Side-chain changes in a nanobody designed against an XRE family regulator

The target is an XRE family transcriptional regulator from Caldicellulosiruptor.

Target sequence: MVGKKLRELRIQKRLSQQQLAKIAGVPQSTIWYIESENRNPTIKTMKRLATALGVSIEEFLDSETKEMITNGSQKND

Starting nanobody: QVQLVESGGGLVQAGGSLRLSCAASGFTFRILQTWWYRQAPGKEREWVAAIFNDGGRTWYADSVKGRFTISRDNAKNTVYLQMNSLKPEDTAVYYCNVFVELSDGSYESYWGQGTQVTVSA

In silico complex, binder last:
């Protein structure tokens, strides 16, 4: 899901969960639940997070591509 | 493409002030956000402040809140970081990072080369 991508982007921006929450206008617990993979964000929340992180919403759509797991092509990791 | 030039760094005594500038130039682009970071020797890069295009909303790290002010001049494609009440721990190379929309609708992020700020006791 999007939680791993959110954490990566947040750390890349050098933001704490609290700082990101403040910038995005969401509760810090929402960030925590999304990053721990316990909650899928709404499109509205994804848009707020993308804006706050200075990325296009398409960077979060990688988790939607991840959900199409029948594709044998995978990222180098 | 887009080029960024930071300026305004220098040597200042504790309690003093400096104003940093981040000027963007290049082909047609629209600045969406400008972020300031700093990095002291041997330390990890640290977020300092940000200003967003929509509404001019501003955000600050706790360590600089109340002392630093970020602002922009859209006519000049320039963002400023006014640094007041400077402390020796503010000594670092300061970098701006801009998130832009290019004329083809794509998004890119650019970094400046940095400007040195040194605060003596």

All structures and binding effects described here come from prediction, and none from measurement.

The first trial changes Phe99 to Gly in the nanobody's CDR3 (residues are numbered sequentially along each chain). Predicted affinity is lower. Phe99 packs against the target's loop residues Gly54 and Val55, whereas the glycine variant cannot be placed reliably. Glycine has no side chain, so it probably leaves this patch uncovered. The starting design remains the parent sequence, the best so far.

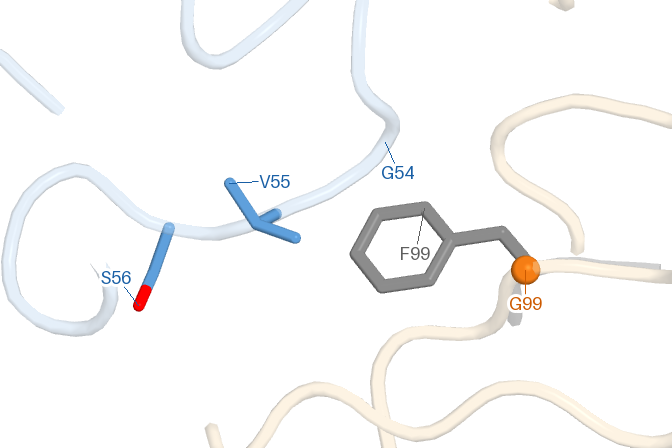
Phe99 to Gly near target Gly54, Val55 and Ser56, with the old side chain gray, the new one orange and target residues blue. Here and below, any dashes link polar atoms that lie close in one sampled model; the text goes by what most predictions agree on, which may be fewer bonds.

The second trial combines Phe52 to Glu in CDR2 with Tyr107 to Leu in CDR3, and predicted affinity decreases sharply. In the parent, Phe52 rests on target Ile23, Thr51 and Ala52, and Tyr107 on Ser56. The variant has no dependable pose. A charge on that largely nonpolar helical surface is plausibly costly, but the effects of the two changes cannot be separated.

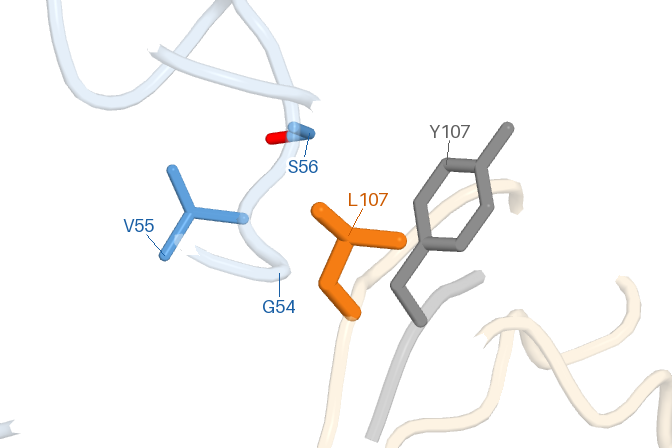
Tyr107 to Leu, overlaid on the parent's pose, near target Gly54, Val55 and Ser56.

Changing Phe52 to Met alone is computed to be strongly unfavorable. No clear binding arrangement replaces the ring's packing on target Ile23, Thr51 and Ala52. Methionine is hydrophobic too, which suggests that the site also needs the broad, rigid shape of a ring.

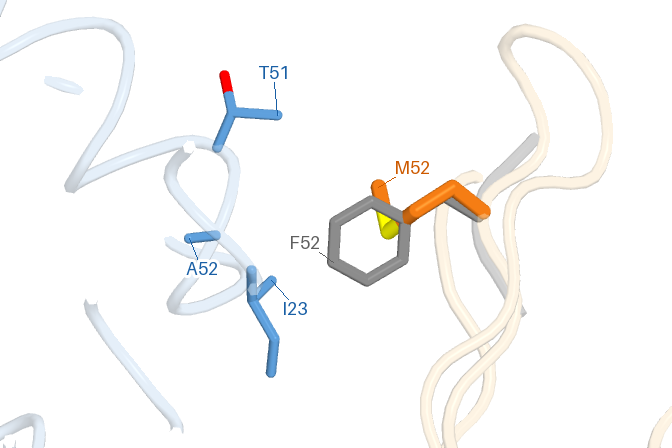
Phe52 to Met, overlaid on the parent's pose, near target Ile23, Thr51 and Ala52.

With Tyr107 to Arg, predicted affinity increases. The tyrosine's packing against target Ser56 is lost and the arginine finds no lasting partner, so the contacts do not explain the gain. Arg107 enters the parent sequence.

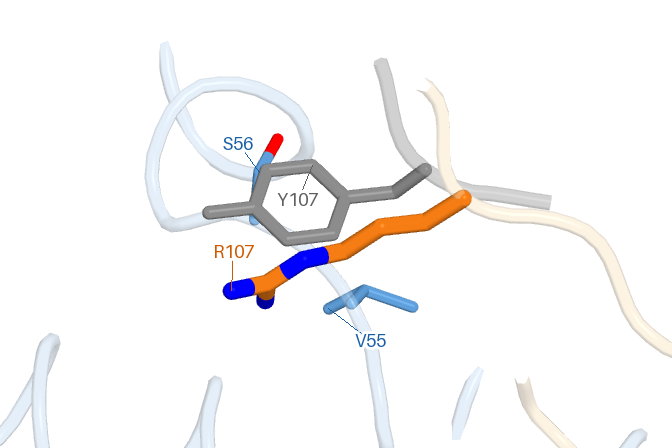
Tyr107 to Arg beside target Val55 and Ser56.

The next trial changes Ser109 to Asp in CDR3, and the modelled interface deteriorates. Neither residue touches the target consistently, leaving the cause unclear. The parent keeps its serine.

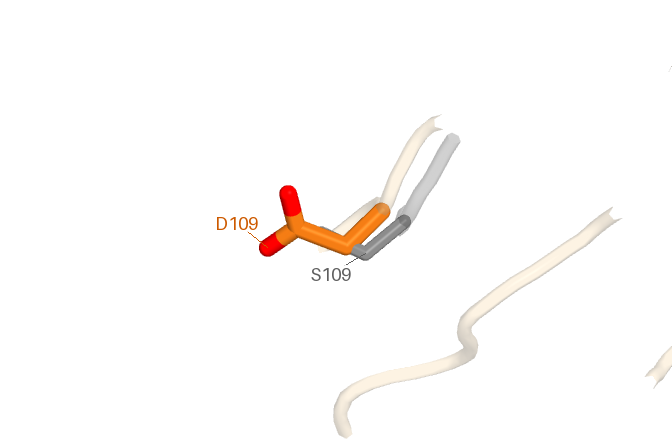
Ser109 to Asp, with no target residue close enough to be shown.

Arg57 to Pro, in CDR2, is computed to be unfavorable. There is no persistent target contact before or after. Proline restricts the backbone and might disturb the segment between the nanobody's Phe52 and Trp59, both of which pack on the target.

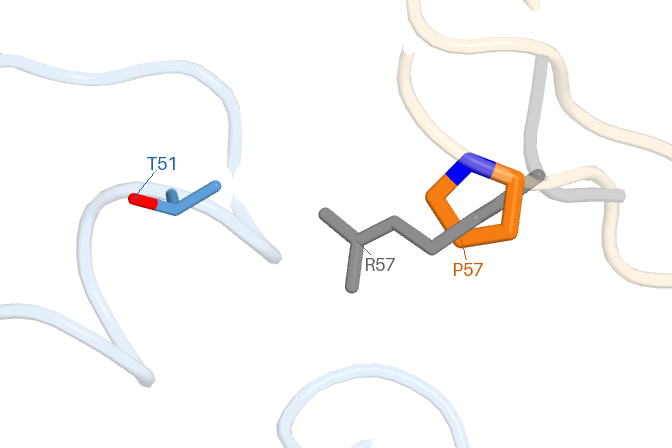
Arg57 to Pro near target Thr51.

When Phe52 changes to Leu, predicted affinity is much lower. The packing on target Ile23, Thr51 and Ala52 gives way to an uncertain pose. As with methionine, an aliphatic side chain seems a poor substitute for the flat aromatic face.

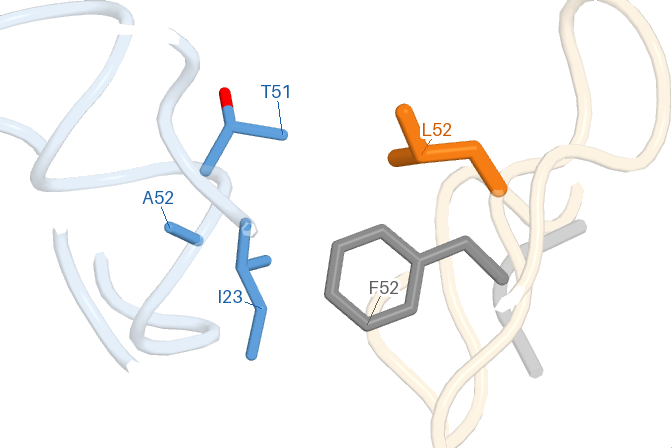
Phe52 to Leu beside target Ile23, Thr51 and Ala52.

Phe99 to Arg makes the modelled interface deteriorate severely. Where the phenylalanine lies against target Gly54 and Val55, the arginine yields no reliable complex. A long, charged side chain probably suits this small uncharged patch poorly.

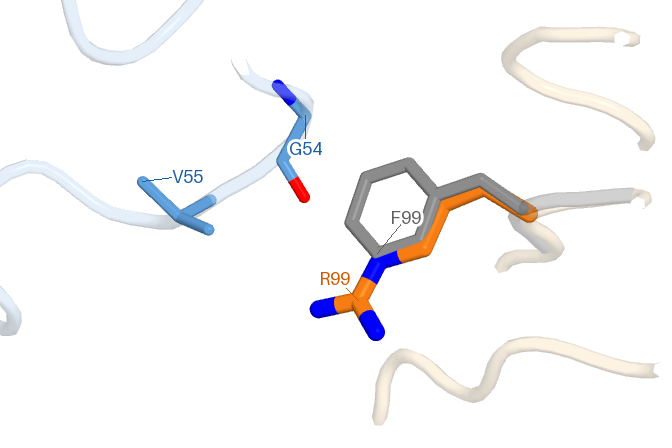
Phe99 to Arg, overlaid on the parent's pose, near target Gly54 and Val55.

The following trial pairs Phe99 to Val with Ser109 to Asp, and predicted affinity is higher. Val99 only grazes target Lys13 and Gly54, and Asp109 has no regular contact. The nanobody's Arg107, however, now packs on target Val55 and hydrogen bonds to its backbone. The smaller residue at 99 may give the arginine room while keeping some nonpolar cover. Since Asp109 alone was computed to be unfavorable, valine is the likelier source of the gain, though the two may act together. Both are carried forward.

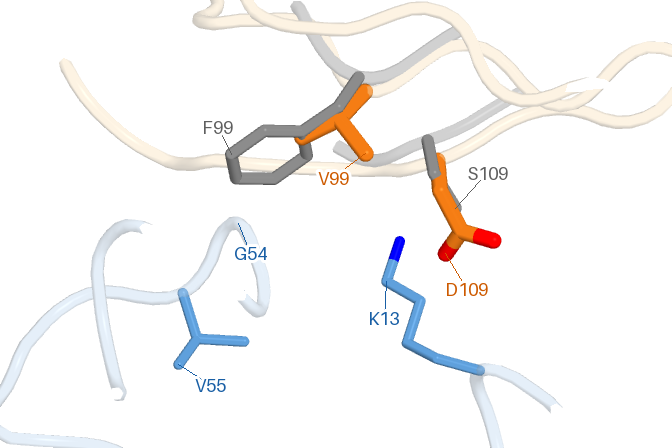
Phe99 to Val and Ser109 to Asp, with target Lys13, Gly54 and Val55.

Trp59 to Met in CDR2, together with Arg107 to Phe, is computed to be highly unfavorable. In the parent, Trp59 covers target Lys22 and Ile23, while Arg107 holds Val55. The variant has no well-defined pose. Methionine offers less packing surface than tryptophan, and the phenylalanine side chain cannot donate a hydrogen bond, so either change could be responsible.

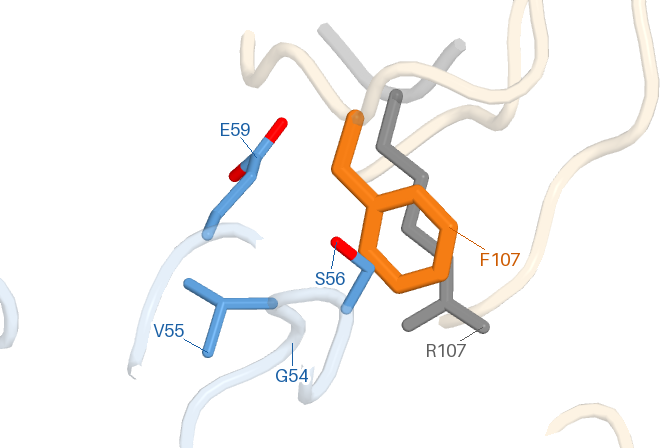
Arg107 to Phe near target Gly54, Val55, Ser56 and Glu59.

Combining Val99 to Asp with Arg107 to Phe also lowers predicted affinity greatly. The pair puts a carboxylate where valine brushes target Lys13 and Gly54, and removes the arginine that bonds to Val55. No trustworthy pose emerges. Phe107 is common to this trial and the previous one, but neither isolates it.

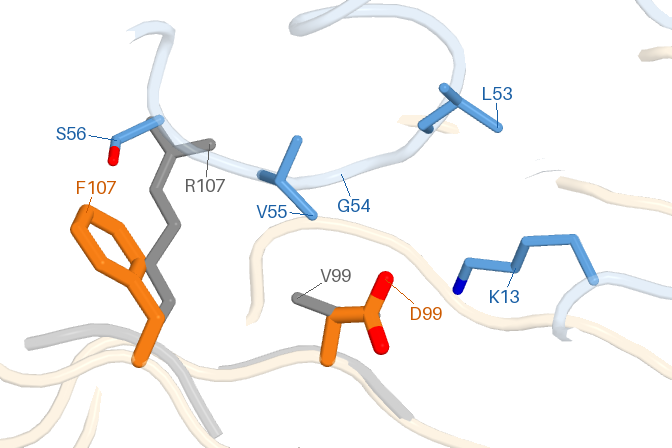
Val99 to Asp and Arg107 to Phe, overlaid on the parent's pose, near target Lys13 and Leu53 through Ser56.

With Val99 to Trp, predicted affinity decreases steeply. Valine's light contact with target Lys13 and Gly54 is exchanged for a complex that cannot be modelled with assurance. Phenylalanine was accommodated here earlier, but the larger indole may crowd the target loop or the nanobody's own Arg107.

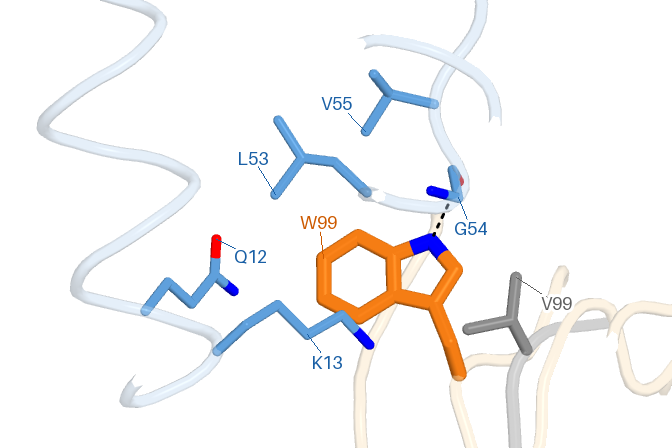
Val99 to Trp among target Gln12, Lys13, Leu53, Gly54 and Val55.

In CDR1, Gln33 to Tyr is computed to be very unfavorable. The glutamine hydrogen bonds to the backbone of target Thr51, near the end of a helix, and the tyrosine variant settles into no clear position. A rigid, bulky ring probably cannot place its donor where the flexible amide does.

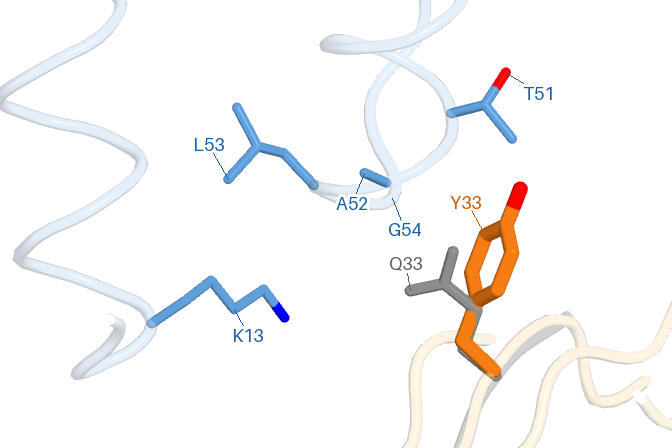
Gln33 to Tyr near target Lys13 and Thr51 through Gly54.

The modelled interface deteriorates markedly when Trp35, also in CDR1, changes to Lys. The tryptophan spans target Lys13, Leu15 and Ile23, whereas the lysine variant lacks a convincing pose. The likely costs are the loss of a wide hydrophobic surface and a new positive charge near target Lys13.

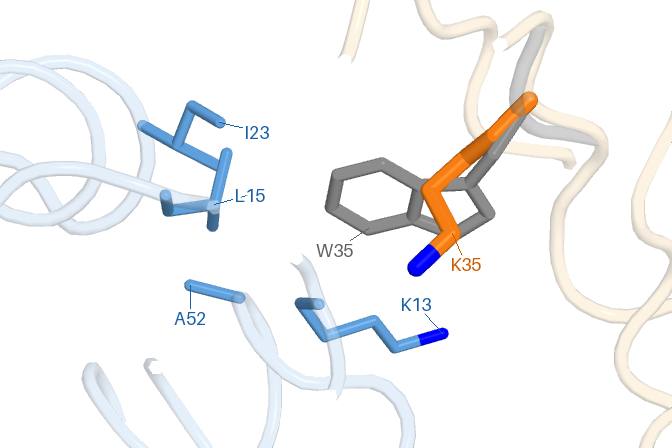
Trp35 to Lys, overlaid on the parent's pose, near target Lys13, Leu15, Ile23 and Ala52.

For Glu101 to Leu in CDR3, the modelled interface improves. Neither side chain keeps a contact with the target, so any explanation is indirect, perhaps a shift in the loop's conformation or charge. Leu101 joins the parent sequence.

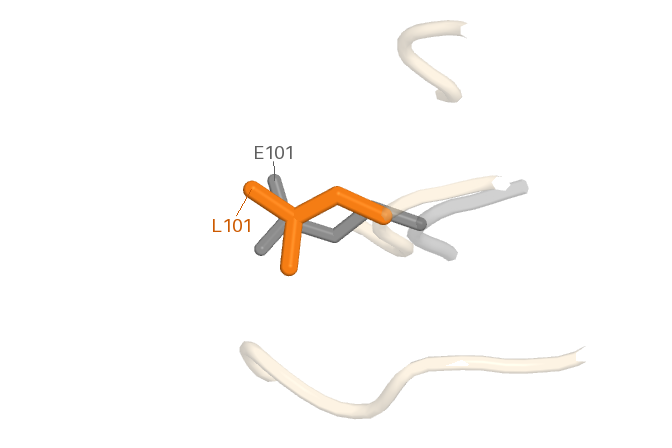
Glu101 to Leu, with no target residue near enough to draw.

Changing Asn97 to Tyr, at the base of CDR3, gives lower predicted affinity. Asparagine just brushes target Lys13 and tyrosine packs against it, but the nanobody's Val99 loses the packing it has on target Gly54 in the current parent. The added bulk appears to win one contact at the expense of another, and Asn97 stays.

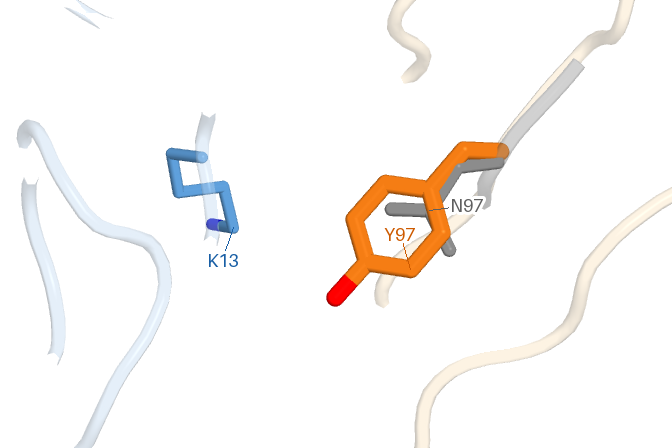
Asn97 to Tyr beside target Lys13.

Ser106 to Thr, in CDR3, leaves predicted affinity essentially unchanged. Both residues are small and polar, and neither engages the target steadily, so the extra methyl group probably has little to act on. The parent is retained.

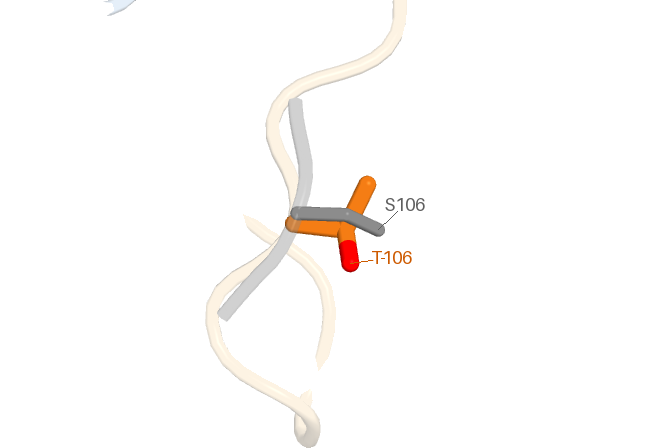
Ser106 to Thr, with no target residue within drawing range.

The best design overall carries Phe99 to Val, Glu101 to Leu, Tyr107 to Arg and Ser109 to Asp, all in CDR3. Its predicted affinity is much higher than that of the starting nanobody, although confidence in the modelled interface is only moderate.

Final nanobody: QVQLVESGGGLVQAGGSLRLSCAASGFTFRILQTWWYRQAPGKEREWVAAIFNDGGRTWYADSVKGRFTISRDNAKNTVYLQMNSLKPEDTAVYYCNVVVLLSDGSREDYWGQGTQVTVSA

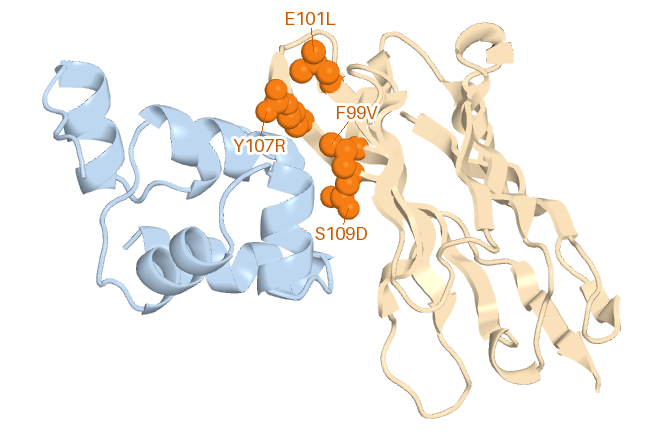
The final complex, with the target pale blue, the nanobody pale orange and the side chains that differ from the start as orange spheres.

For this target, the predictions favor broad aromatic side chains over the patch around its Leu15, Ile23 and Ala52. The nanobody supplies Trp35, Phe52 and Trp59, with the evidence clearest for Phe52 and least direct for Trp59. Its framework adds Trp47 on target Leu15, Gln19 and Ile23, Tyr37 hydrogen bonded to the backbone of target Lys13, and Glu44 in a salt bridge with target Arg14. These framework contacts are untested, as is the potentially repulsive approach of nanobody Lys65 to target Lys22.

Along the target's Thr51 to Val55 stretch, the predictions favor flexible hydrogen bond donors that reach the backbone, namely Gln33 and Arg107, with a compact nonpolar residue such as valine at nanobody position 99. Leucine is preferred to glutamate at 101, for reasons the contacts do not reveal. The computed results argue against aliphatic residues at 52, lysine at 35, tyrosine at 33 or 97, proline at 57, and glycine, tryptophan or a charged side chain at 99.